# Side-chain swaps in an antibody Fv against a DUF2442 protein

The target is a bacterial DUF2442 domain-containing protein.

Target sequence (residues carry no prefix): MLLDVVKVTPSEHRWLVLDFENGEKRCFDMRPLLDQKPWDRIKSATLFERVFIENGTVAWPGNIDIAPETLYDLSVPVPS

Starting Fv (heavy chain H:, light chain L:, each numbered sequentially): VH: QVQLVQSGAEVKKPGASVKVSCKASGYTFTDDYMHWVRQAPGQGLEWMGYINPGSGETKYNEKFKGKATMTSDTSASTAYMELSSLRSDDTAVYYCARYVFDGDEYTSYWGQGTTVTVSS VL: DIVMTQSPSTLSASVGDRVTITCKASQSIIDFLAWYQQKPGKAPKLLISDATNLQSGVPSRFSGSGSGTEFTLTISSLQPDDFATYFCQQSFLYGYTFGQGTKLEIK

The two are predicted to dock like this:
């Protein structure tokens, strides 16, 4: 069962705060990915902050996205 | 080498405004956020907010909404922070600061600070 | 709305001492915690990011530990250059909060 991301908030430290459809809030560290293709193209603050929700996951302009399973499995819970 | 050079000290009267500048060099100005931090005499550090110079997007500490205005000029690689309706308790040192994701580490760069003194 | 509380507010120590400064968050900040050193008349200097990551050029006698709500900065063998004020800072998404500072003084 795949959980949809319903809200994404980028961090200036290149983390993503993710609100999932089940009410969970999790933090995903993008920094390890920013040295890899295709995410090396969104390393700048201007491009990184253009993240949006598409098809239940996060995406950036230029057909850059992250698998929804990766977001959930590698994120850490954020206490509410 | 990254440098953040701030404008010189200012002495103002209550009710005036002041605009502090922070000129960046040694990196692509639009790549990262520029933060502003204040420190009143003998006090701790207080985060004021940031600007993304690439988009103009800002985020303010609620305490400073309506007091501070953060802007930038990308052609001059310069960030600005303006304080309005100055009061004596706005007397402080104001810093600009930037974090860098530089390969395998984060680091931070700070301006030298700008002393703003508000006295009647 | 996250309050960062440092202890102690002032610490007197001698060269060679092992010193520990503690920072508590009013709610979990996971590991979004930085340690800064500040000397009189100077800008703060980042020592440690993400609770444990020692910054390049910072002496290895500095270390950070902790997660969640409780964090510790340790100086294993105090040197004359280490007498300064130390701040923790949380960097959770909606706000940044510094601790009130710990002044490390020569005994």
């Amino acid at each position: 069962m795949l959980l949809d991301v319903v809200k994404v908030t980028p961090s200036e430290h290149r983390w993503l705060v993710l609100d999932f459809e089940n009410g969970e809030k999790r933090c995903f560290d993008m920094r390890p990915l920013l040295d890899q293709k295709p995410w090396d193209r969104i390393k700048s603050a201007t491009l990184f902050e253009r993240v949006f929700i598409e098809n239940g996951t996060v995406a950036w302009p230029g057909n850059i996205d992250i698998a929804p399973e990766t977001l959930y499995d590698l994120s850490v819970p954020v206490p509410s | 080498q990254v440098q953040l050079v701030q404008s010189g000290a200012e002495v103002k009267k209550p009710g005036a405004s002041v605009k502090v500048s922070c000129k960046a060099s040694g990196y692509t100005f639009t790549d990262d956020y520029m933060h502003w931090v204040r420190q009143a005499p003998g006090q701790g550090l207080e985060w004021m907010g940031y600007i993304n110079p690439g988009s103009g997007e800002t985020k303010y500490n609620e305490k400073f909404k309506g007091k501070a205005t953060m802007t930038s000029d990308t052609s001059a690689s310069t960030a600005y922070m303006e304080l309005s309706s100055l009061r004596s308790d706005d007397t402080a040192v104001y810093y600009c600061a930037r974090y860098v994701f530089d390969g395998d580490e984060y680091t931070s760069y700070w301006g030298q600070g700008t002393t703003v003194t508000v006295s009647s | 709305d996250i309050v960062m509380t440092q202890s102690p507010s002032t610490l007197s120590a001698s060269v060679g001492d092992r010193v520990t400064i503690t920072c508590k968050a009013s709610q979990s900040i996971i590991d979004f915690l930085a340690w800064y050193q500040q000397k009189p008349g100077k800008a703060p200097k980042l020592l440690i990011s993400d609770a444990t990551n020692l910054q390049s050029g910072v002496p290895s006698r500095f270390s950070g530990s902790g997660s969640g709500t409780e964090f510790t900065l340790t100086i294993s063998s105090l040197q004359p250059d280490d007498f300064a004020t130390y701040f923790c800072q949380q960097s959770f998404l909606y706000g940044y909060t510094f601790g009130q500072g710990t002044k490390l003084e020569i005994k």

All structures and binding outcomes described here are computed, and none has been measured.

## Y to L at position H:33

This swap greatly improves the modelled interface. In the first heavy-chain loop, H:Y33 lies against E12 and A45 and hydrogen bonds to E49. Leucine gives up that bond and fits against E12, T46 and E49 as the Fv shifts its pose. The H:D31 backbone gains hydrogen bonding to T46, and H:Y50 bonds to E49. Lost are the bonds from H:N52 to the T46 side chain and from H:S55 to E49, along with the salt bridge between L:D50 and R31.

The smaller side chain probably lets the loop settle more favorably against the helix bearing T46. This mutant becomes the parent, the design on which further swaps are made.

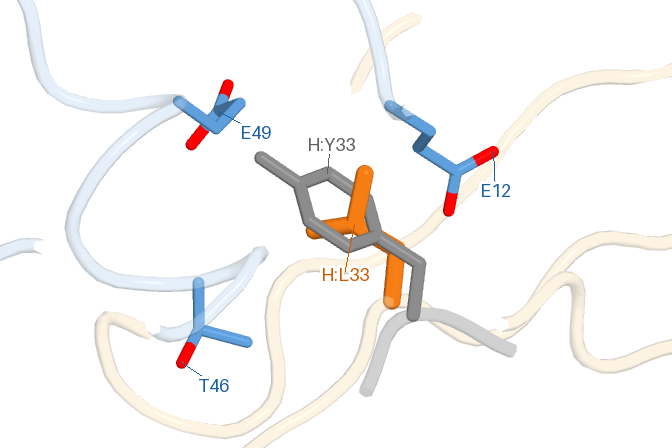
Y to L at position H:33 beside E12, T46 and E49, with the old binder laid onto the new pose (old side chain gray, new orange, target residues blue). Only one of the repeated predictions is pictured each time, with dashes for its possible hydrogen bonds; the text goes by what most predictions agree on, which may be fewer bonds.

## H to R at position H:35

The arginine mutant ranks lower, and the parent is kept. A hydrogen bond from H:H35 to E12 becomes a salt bridge, but L:Y96 loses its own hydrogen bond to E12, and H:S55 leaves R50. Although the charges are complementary, the long arginine may disturb the other groups gathered around this glutamate.

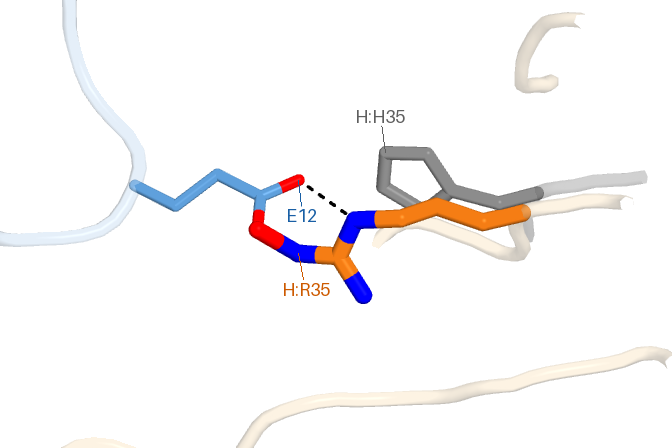
H to R at position H:35, shown with E12.

## L to D at position H:33

Predicted affinity decreases sharply with aspartate, so leucine stays. The mutant cannot be placed reliably on the target, leaving no new contacts to inspect. In the parent, however, H:L33 touches both E12 and E49, and a negative charge between these glutamates is likely to be repelled.

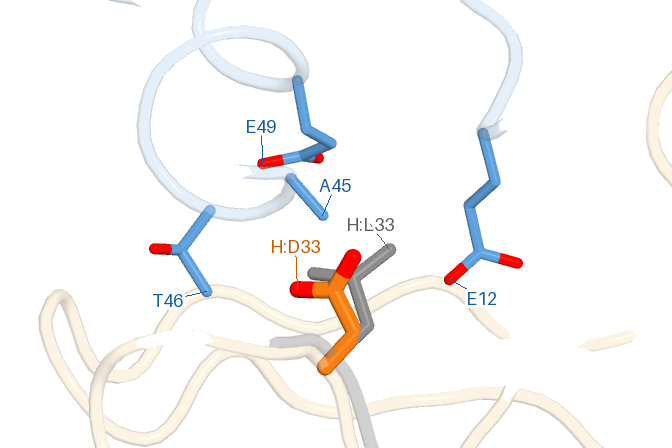
L to D at position H:33, laid onto the parent's pose near E12, A45, T46 and E49.

## D to S at position H:31, L to N at H:33, N to I at H:52, Y to L at L:94

Together these swaps make a poorer predicted binder and are dropped. H:S31 lacks the aspartate's contact with S44 and its backbone bonds to A45 and T46. H:N33 hydrogen bonds to E12 and E49 but leaves T46, while H:I52 touches T46 and E49 without the asparagine's hydrogen bonds. L:L94 loses the tyrosine's contact with P10, S11 and E12. The new polar bonds apparently fail to offset these losses, though no single swap can be blamed.

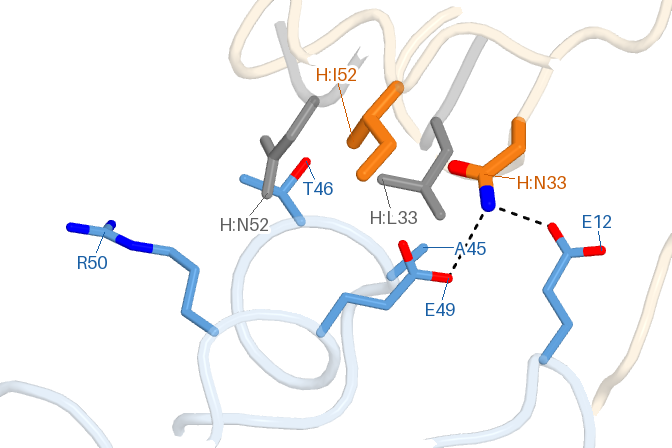
L to N at position H:33 and N to I at H:52, with E12, A45, T46, E49 and R50.

## S to D at position L:91

The aspartate mutant is expected to be a stronger binder and becomes the parent. Like serine, this residue in the third light-chain loop hydrogen bonds to H13 through both backbone and side chain, but it also rests against the histidine. Nearby, L:I30 gains contact with C27. A carboxylate may be a better partner than a hydroxyl for the histidine ring, which can donate a hydrogen bond and sometimes carries positive charge.

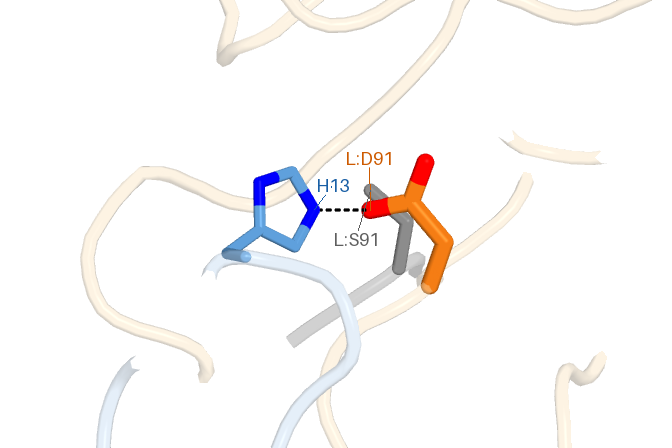
S to D at position L:91, shown with H13.

## G to L at position H:54, S to T at H:55, F to Y at H:101, D to I at L:31

Predicted affinity increases, and all four swaps pass into the parent. In the second heavy-chain loop, glycine only grazes T46, whereas H:L54 covers T46 and L47. H:T55 firms up a marginal contact with R50, and H:N52 draws against E49. H:Y101 meets R14 and R31 just as phenylalanine does, and neither residue at L:31 holds a steady contact. Fuller coverage of the helix is a plausible explanation, but the contributions are not separated.

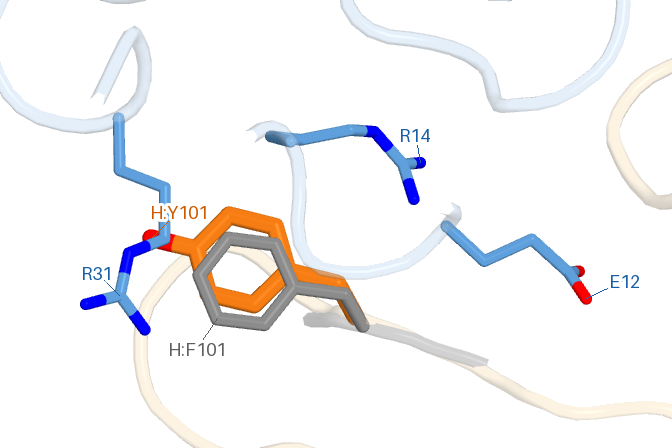
F to Y at position H:101, with E12, R14 and R31.

## T to E at position H:30, D to M at H:31, Y to Q at H:99, F to V at L:92

The modelled interface deteriorates severely, and the parent stands. The heavy-chain contacts change little: H:30 and H:31 keep their backbone bonds, and H:99 remains at the edge of E12. L:V92 still touches S11 but loses the phenylalanine's backbone bond to it and its contact with V17. Its neighbor L:D91 also loses the backbone bond to H13. This suggests a loosened light-chain loop, although the heavy-chain swaps may carry costs that contacts do not reveal.

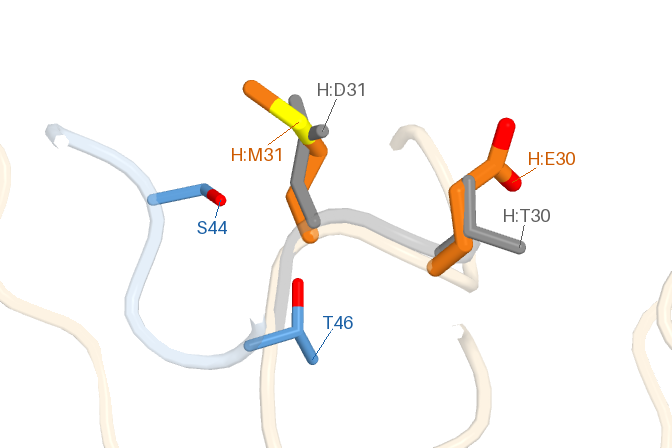
D to M at position H:31 and T to E at H:30, with S44 and T46.

## L to I at position L:93

With isoleucine, predicted affinity is essentially unchanged, so leucine is retained. The new side chain keeps V17 and reaches T9, while L:Y96 settles against E12. Either hydrophobic isomer seems adequate, and the added contacts bring no evident benefit.

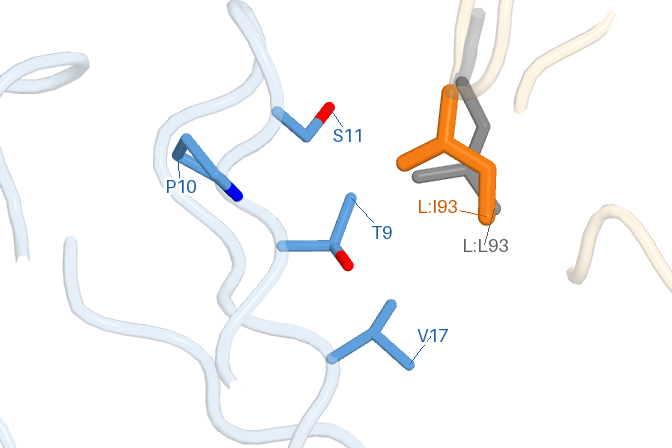
L to I at position L:93, with T9, P10, S11 and V17.

## G to Y at position H:103

The tyrosine mutant ranks about level with the parent and is not adopted. Neither residue engages the target consistently from this part of the third heavy-chain loop, which probably explains why so much added bulk matters so little.

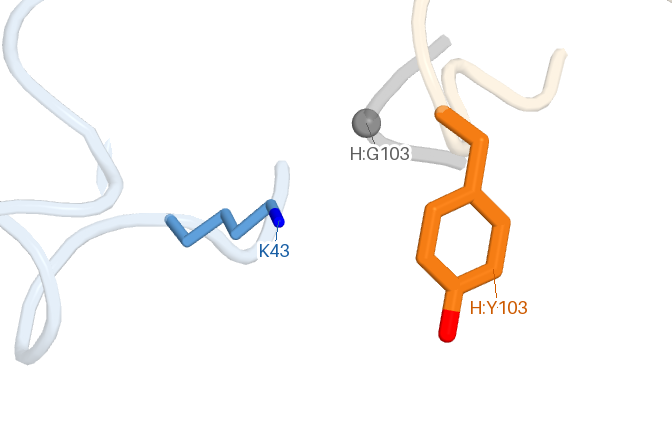
G to Y at position H:103, shown with K43.

## S to G at position L:28, F to M at L:32, D to G at L:91, Y to T at L:96

This mutant is expected to be a weaker binder and is set aside. L:G28 only skims P79, where serine makes contact, and L:M32 keeps W15 but loses H13. L:G91 gives up hydrogen bonding to H13, as L:T96 does to E12, and L:F92 comes away from S11. A restored salt bridge from L:D50 to R31 apparently cannot make up for this retreat from S11, E12 and H13.

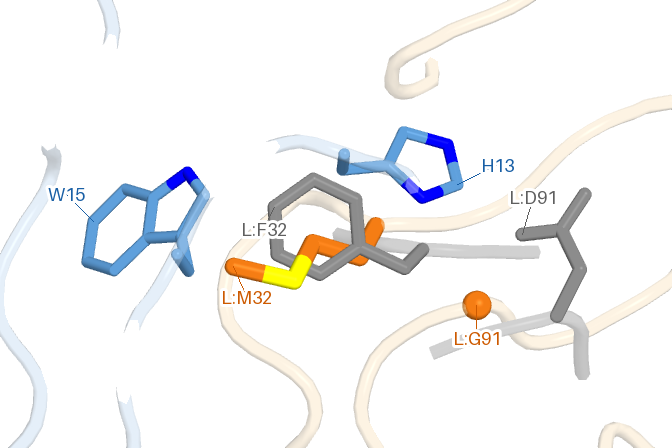
F to M at position L:32 and D to G at L:91, with H13 and W15.

## L to Y at position H:33, Y to F at H:101, I to D at L:31, D to S at L:91

Restoring these starting residues gives a far poorer predicted binder, so the parent is unchanged. H:Y33 regains its bond to E49, H:F101 moves from R14 and R31 to E12 and H13, and L:31 still has no steady partner. L:S91 keeps its side-chain bond to H13 but lacks the backbone bond, and L:F92 leaves S11. The result agrees with the single swaps that favor H:L33 and L:D91.

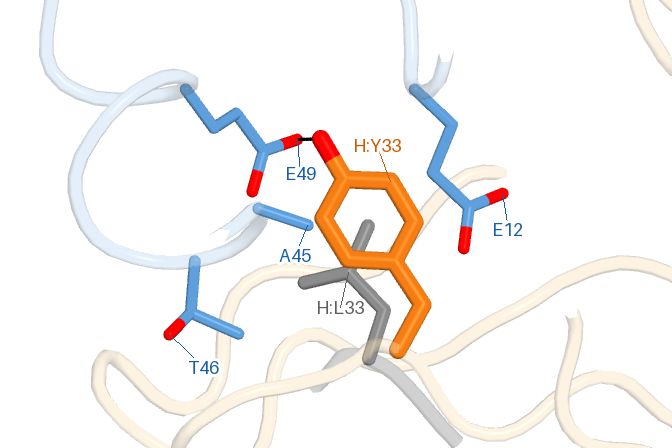
L to Y at position H:33, with E12, A45, T46 and E49.

## Y to K at position H:106, I to L at L:30, F to T at L:32, D to L at L:91

The combination ranks lower and is not carried forward. H:Y106 lies against E12 and H13, whereas lysine puts a positive charge near R31. H:Y101 moves from R14 and R31 to E12 and H13, and H:L33 loses E12. L:L91 retains the backbone bond to H13 but cannot hydrogen bond through its side chain. L:L30 and L:T32 keep their predecessors' partners. Charge repulsion and the missing histidine bond are both plausible costs.

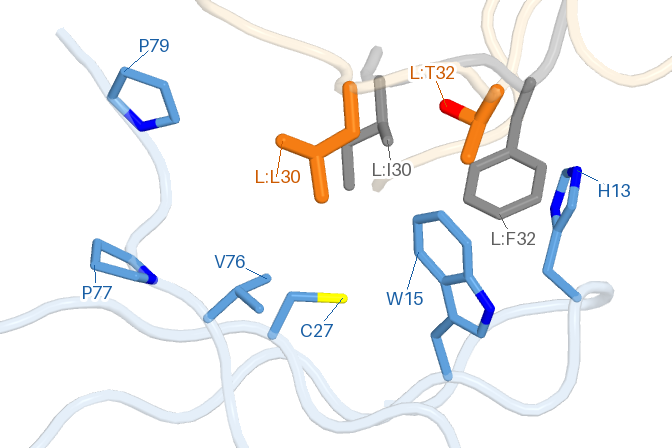
I to L at position L:30 and F to T at L:32, with H13, W15, C27, V76, P77 and P79.

## T to N at position H:30

Asparagine makes a comparable predicted binder, and threonine stays. Both bond to T46 through the backbone, so side-chain identity probably matters little here. An added contact between H:P53 and T46 gives no clear advantage.

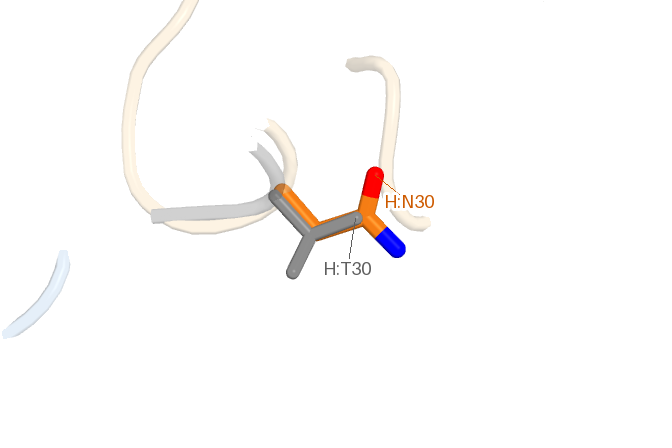
T to N at position H:30, with no target residue near enough to draw.

## Y to M at position H:101

Predicted affinity holds roughly steady with methionine, and the parent keeps tyrosine. Either side chain lies against R14 and R31, suggesting that this contact does not need an aromatic ring. Elsewhere, L:L93 loses V17 without obvious penalty.

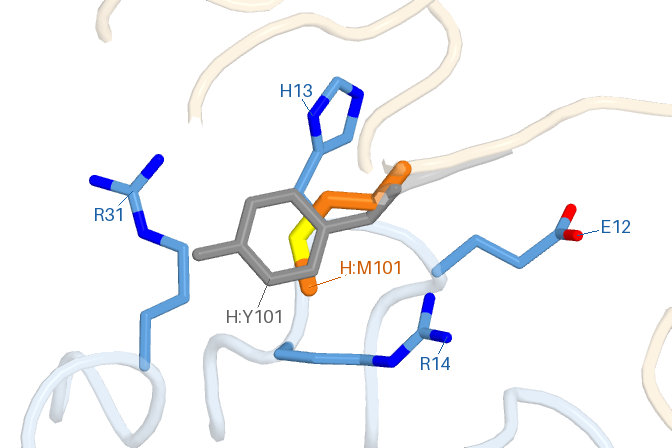
Y to M at position H:101, with E12, H13, R14 and R31.

## I to V at position L:29

The valine mutant ranks much like the parent and does not replace it. Neither residue has a lasting target contact, and the first light-chain loop appears to tolerate the slightly shorter side chain.

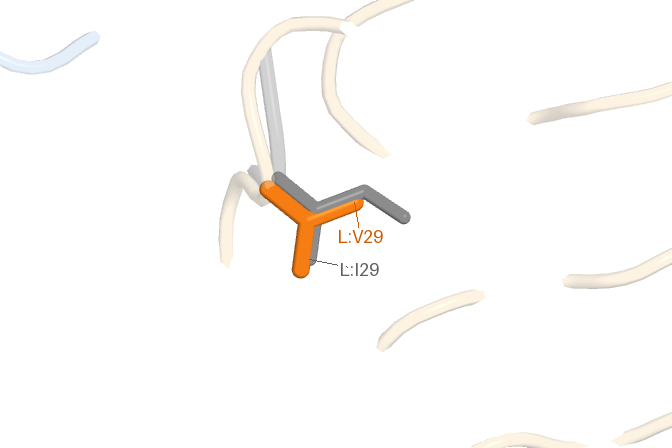
I to V at position L:29, with no target residue within drawing distance.

## N to S at position H:52, S to V at L:28, F to Q at L:32, D to H at L:50

These swaps are expected to give a much weaker binder and are discarded. No dependable pose emerges, so the new contacts cannot explain the result. In the parent, H:N52 bonds to T46 and E49, L:F32 lies against H13 and W15, L:S28 meets P79, and L:D50 only brushes H13. Disturbing both chains' footholds at once may be responsible.

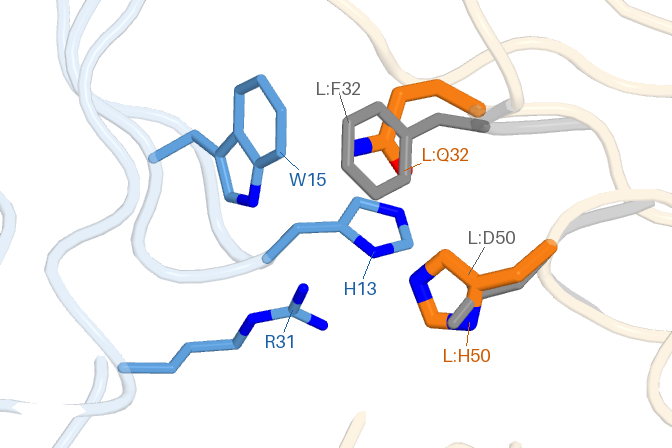
F to Q at position L:32 and D to H at L:50, laid onto the parent's pose near H13, W15 and R31.

## L to N at position H:33, L to G at H:54, I to L at L:30, D to L at L:91

The mutant ranks far lower, leaving the parent in place. H:N33 bonds to E12 and E49 but leaves T46, while H:G54 loses L47 and scarcely reaches T46. H:D31 loses its backbone bond to T46, and H:Y50 disengages from E49. L:L30 keeps C27 but not W15, and L:L91 touches H13 without hydrogen bonding. Losses at both the helix and the histidine probably outweigh gains elsewhere, including the salt bridge from L:D50 to R31.

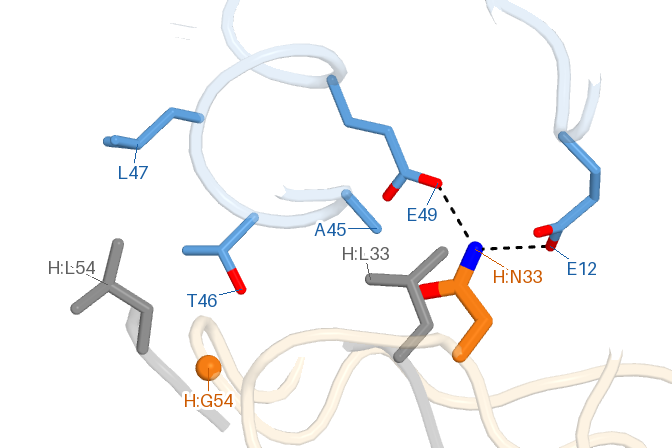
L to N at position H:33 and L to G at H:54, with E12, A45, T46, L47 and E49.

## D to M at position H:32, Y to F at H:50, F to T at L:32, D to N at L:91

Predicted affinity decreases steeply, and none of these swaps is kept. H:32 remains marginal to A45 and T46, and L:T32 still meets H13 and W15. Lacking the hydroxyl, H:F50 loses the hydrogen bond to E49 and most of that contact. L:N91 touches H13 without the aspartate's hydrogen bonds, while L:F92 leaves S11 and gains W15. Seemingly conservative swaps may thus remove valuable polar contacts, although their separate costs are unknown.

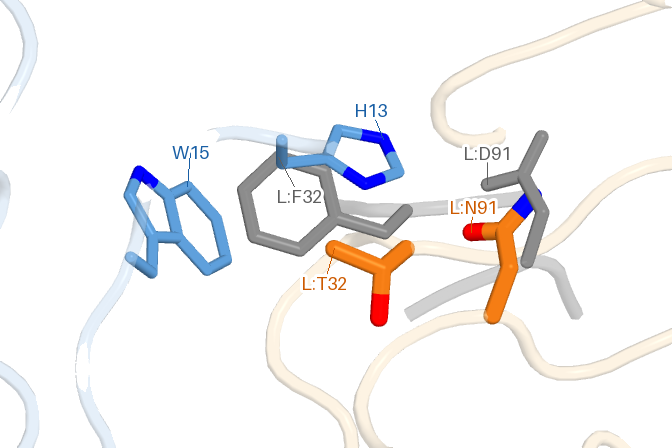
F to T at position L:32 and D to N at L:91, with H13 and W15.

## The final design and what the target favors

The best design is the parent carrying H:L33, H:L54, H:T55, H:Y101, L:I31 and L:D91. It ranks far higher than the starting Fv, and its interface is predicted with confidence.

Final sequence: VH: QVQLVQSGAEVKKPGASVKVSCKASGYTFTDDLMHWVRQAPGQGLEWMGYINPLTGETKYNEKFKGKATMTSDTSASTAYMELSSLRSDDTAVYYCARYVYDGDEYTSYWGQGTTVTVSS VL: DIVMTQSPSTLSASVGDRVTITCKASQSIIIFLAWYQQKPGKAPKLLISDATNLQSGVPSRFSGSGSGTEFTLTISSLQPDDFATYFCQQDFLYGYTFGQGTKLEIK

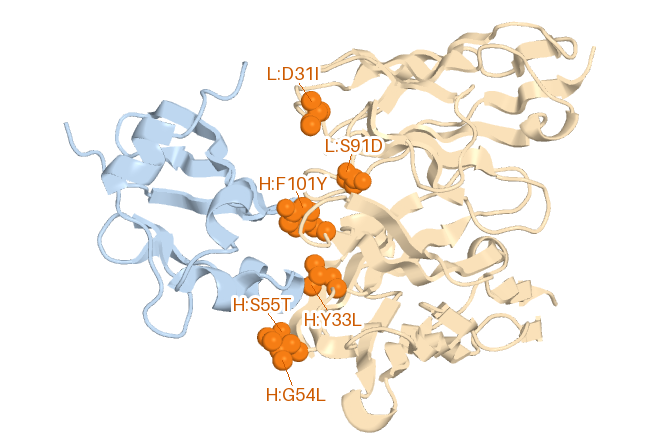
The whole final complex, with the target pale blue, the binder pale orange and side chains that differ from the start as orange spheres.

The predictions favor a binder that holds both the helix from A45 to R50 and the stretch from S11 to W15. Single swaps give the firmest guidance: a medium-sized hydrophobic leucine at H:33 between E12, T46 and E49, aspartate over serine at L:91 beside H13, and histidine over arginine at H:35.

Combined swaps offer more tentative support for the surrounding positions. They favor hydrogen-bonding side chains at H:50 and H:52 for E49 and at L:96 for E12, with leucine at H:54 and threonine at H:55 covering the helix. They also favor keeping the aromatic H:Y106, L:F32 and L:F92, and the backbone bonds made by H:30, H:31, L:91 and L:92. Positions H:30, H:101, H:103, L:29 and L:93 tolerate the single alternatives tried.

The predictions argue against an acid or a bulky tyrosine at H:33 and, less certainly, against positive charge near R31 or removing the hydrogen-bond partners of H13 and E49. An added salt bridge is no guarantee of higher predicted affinity when neighboring contacts are lost.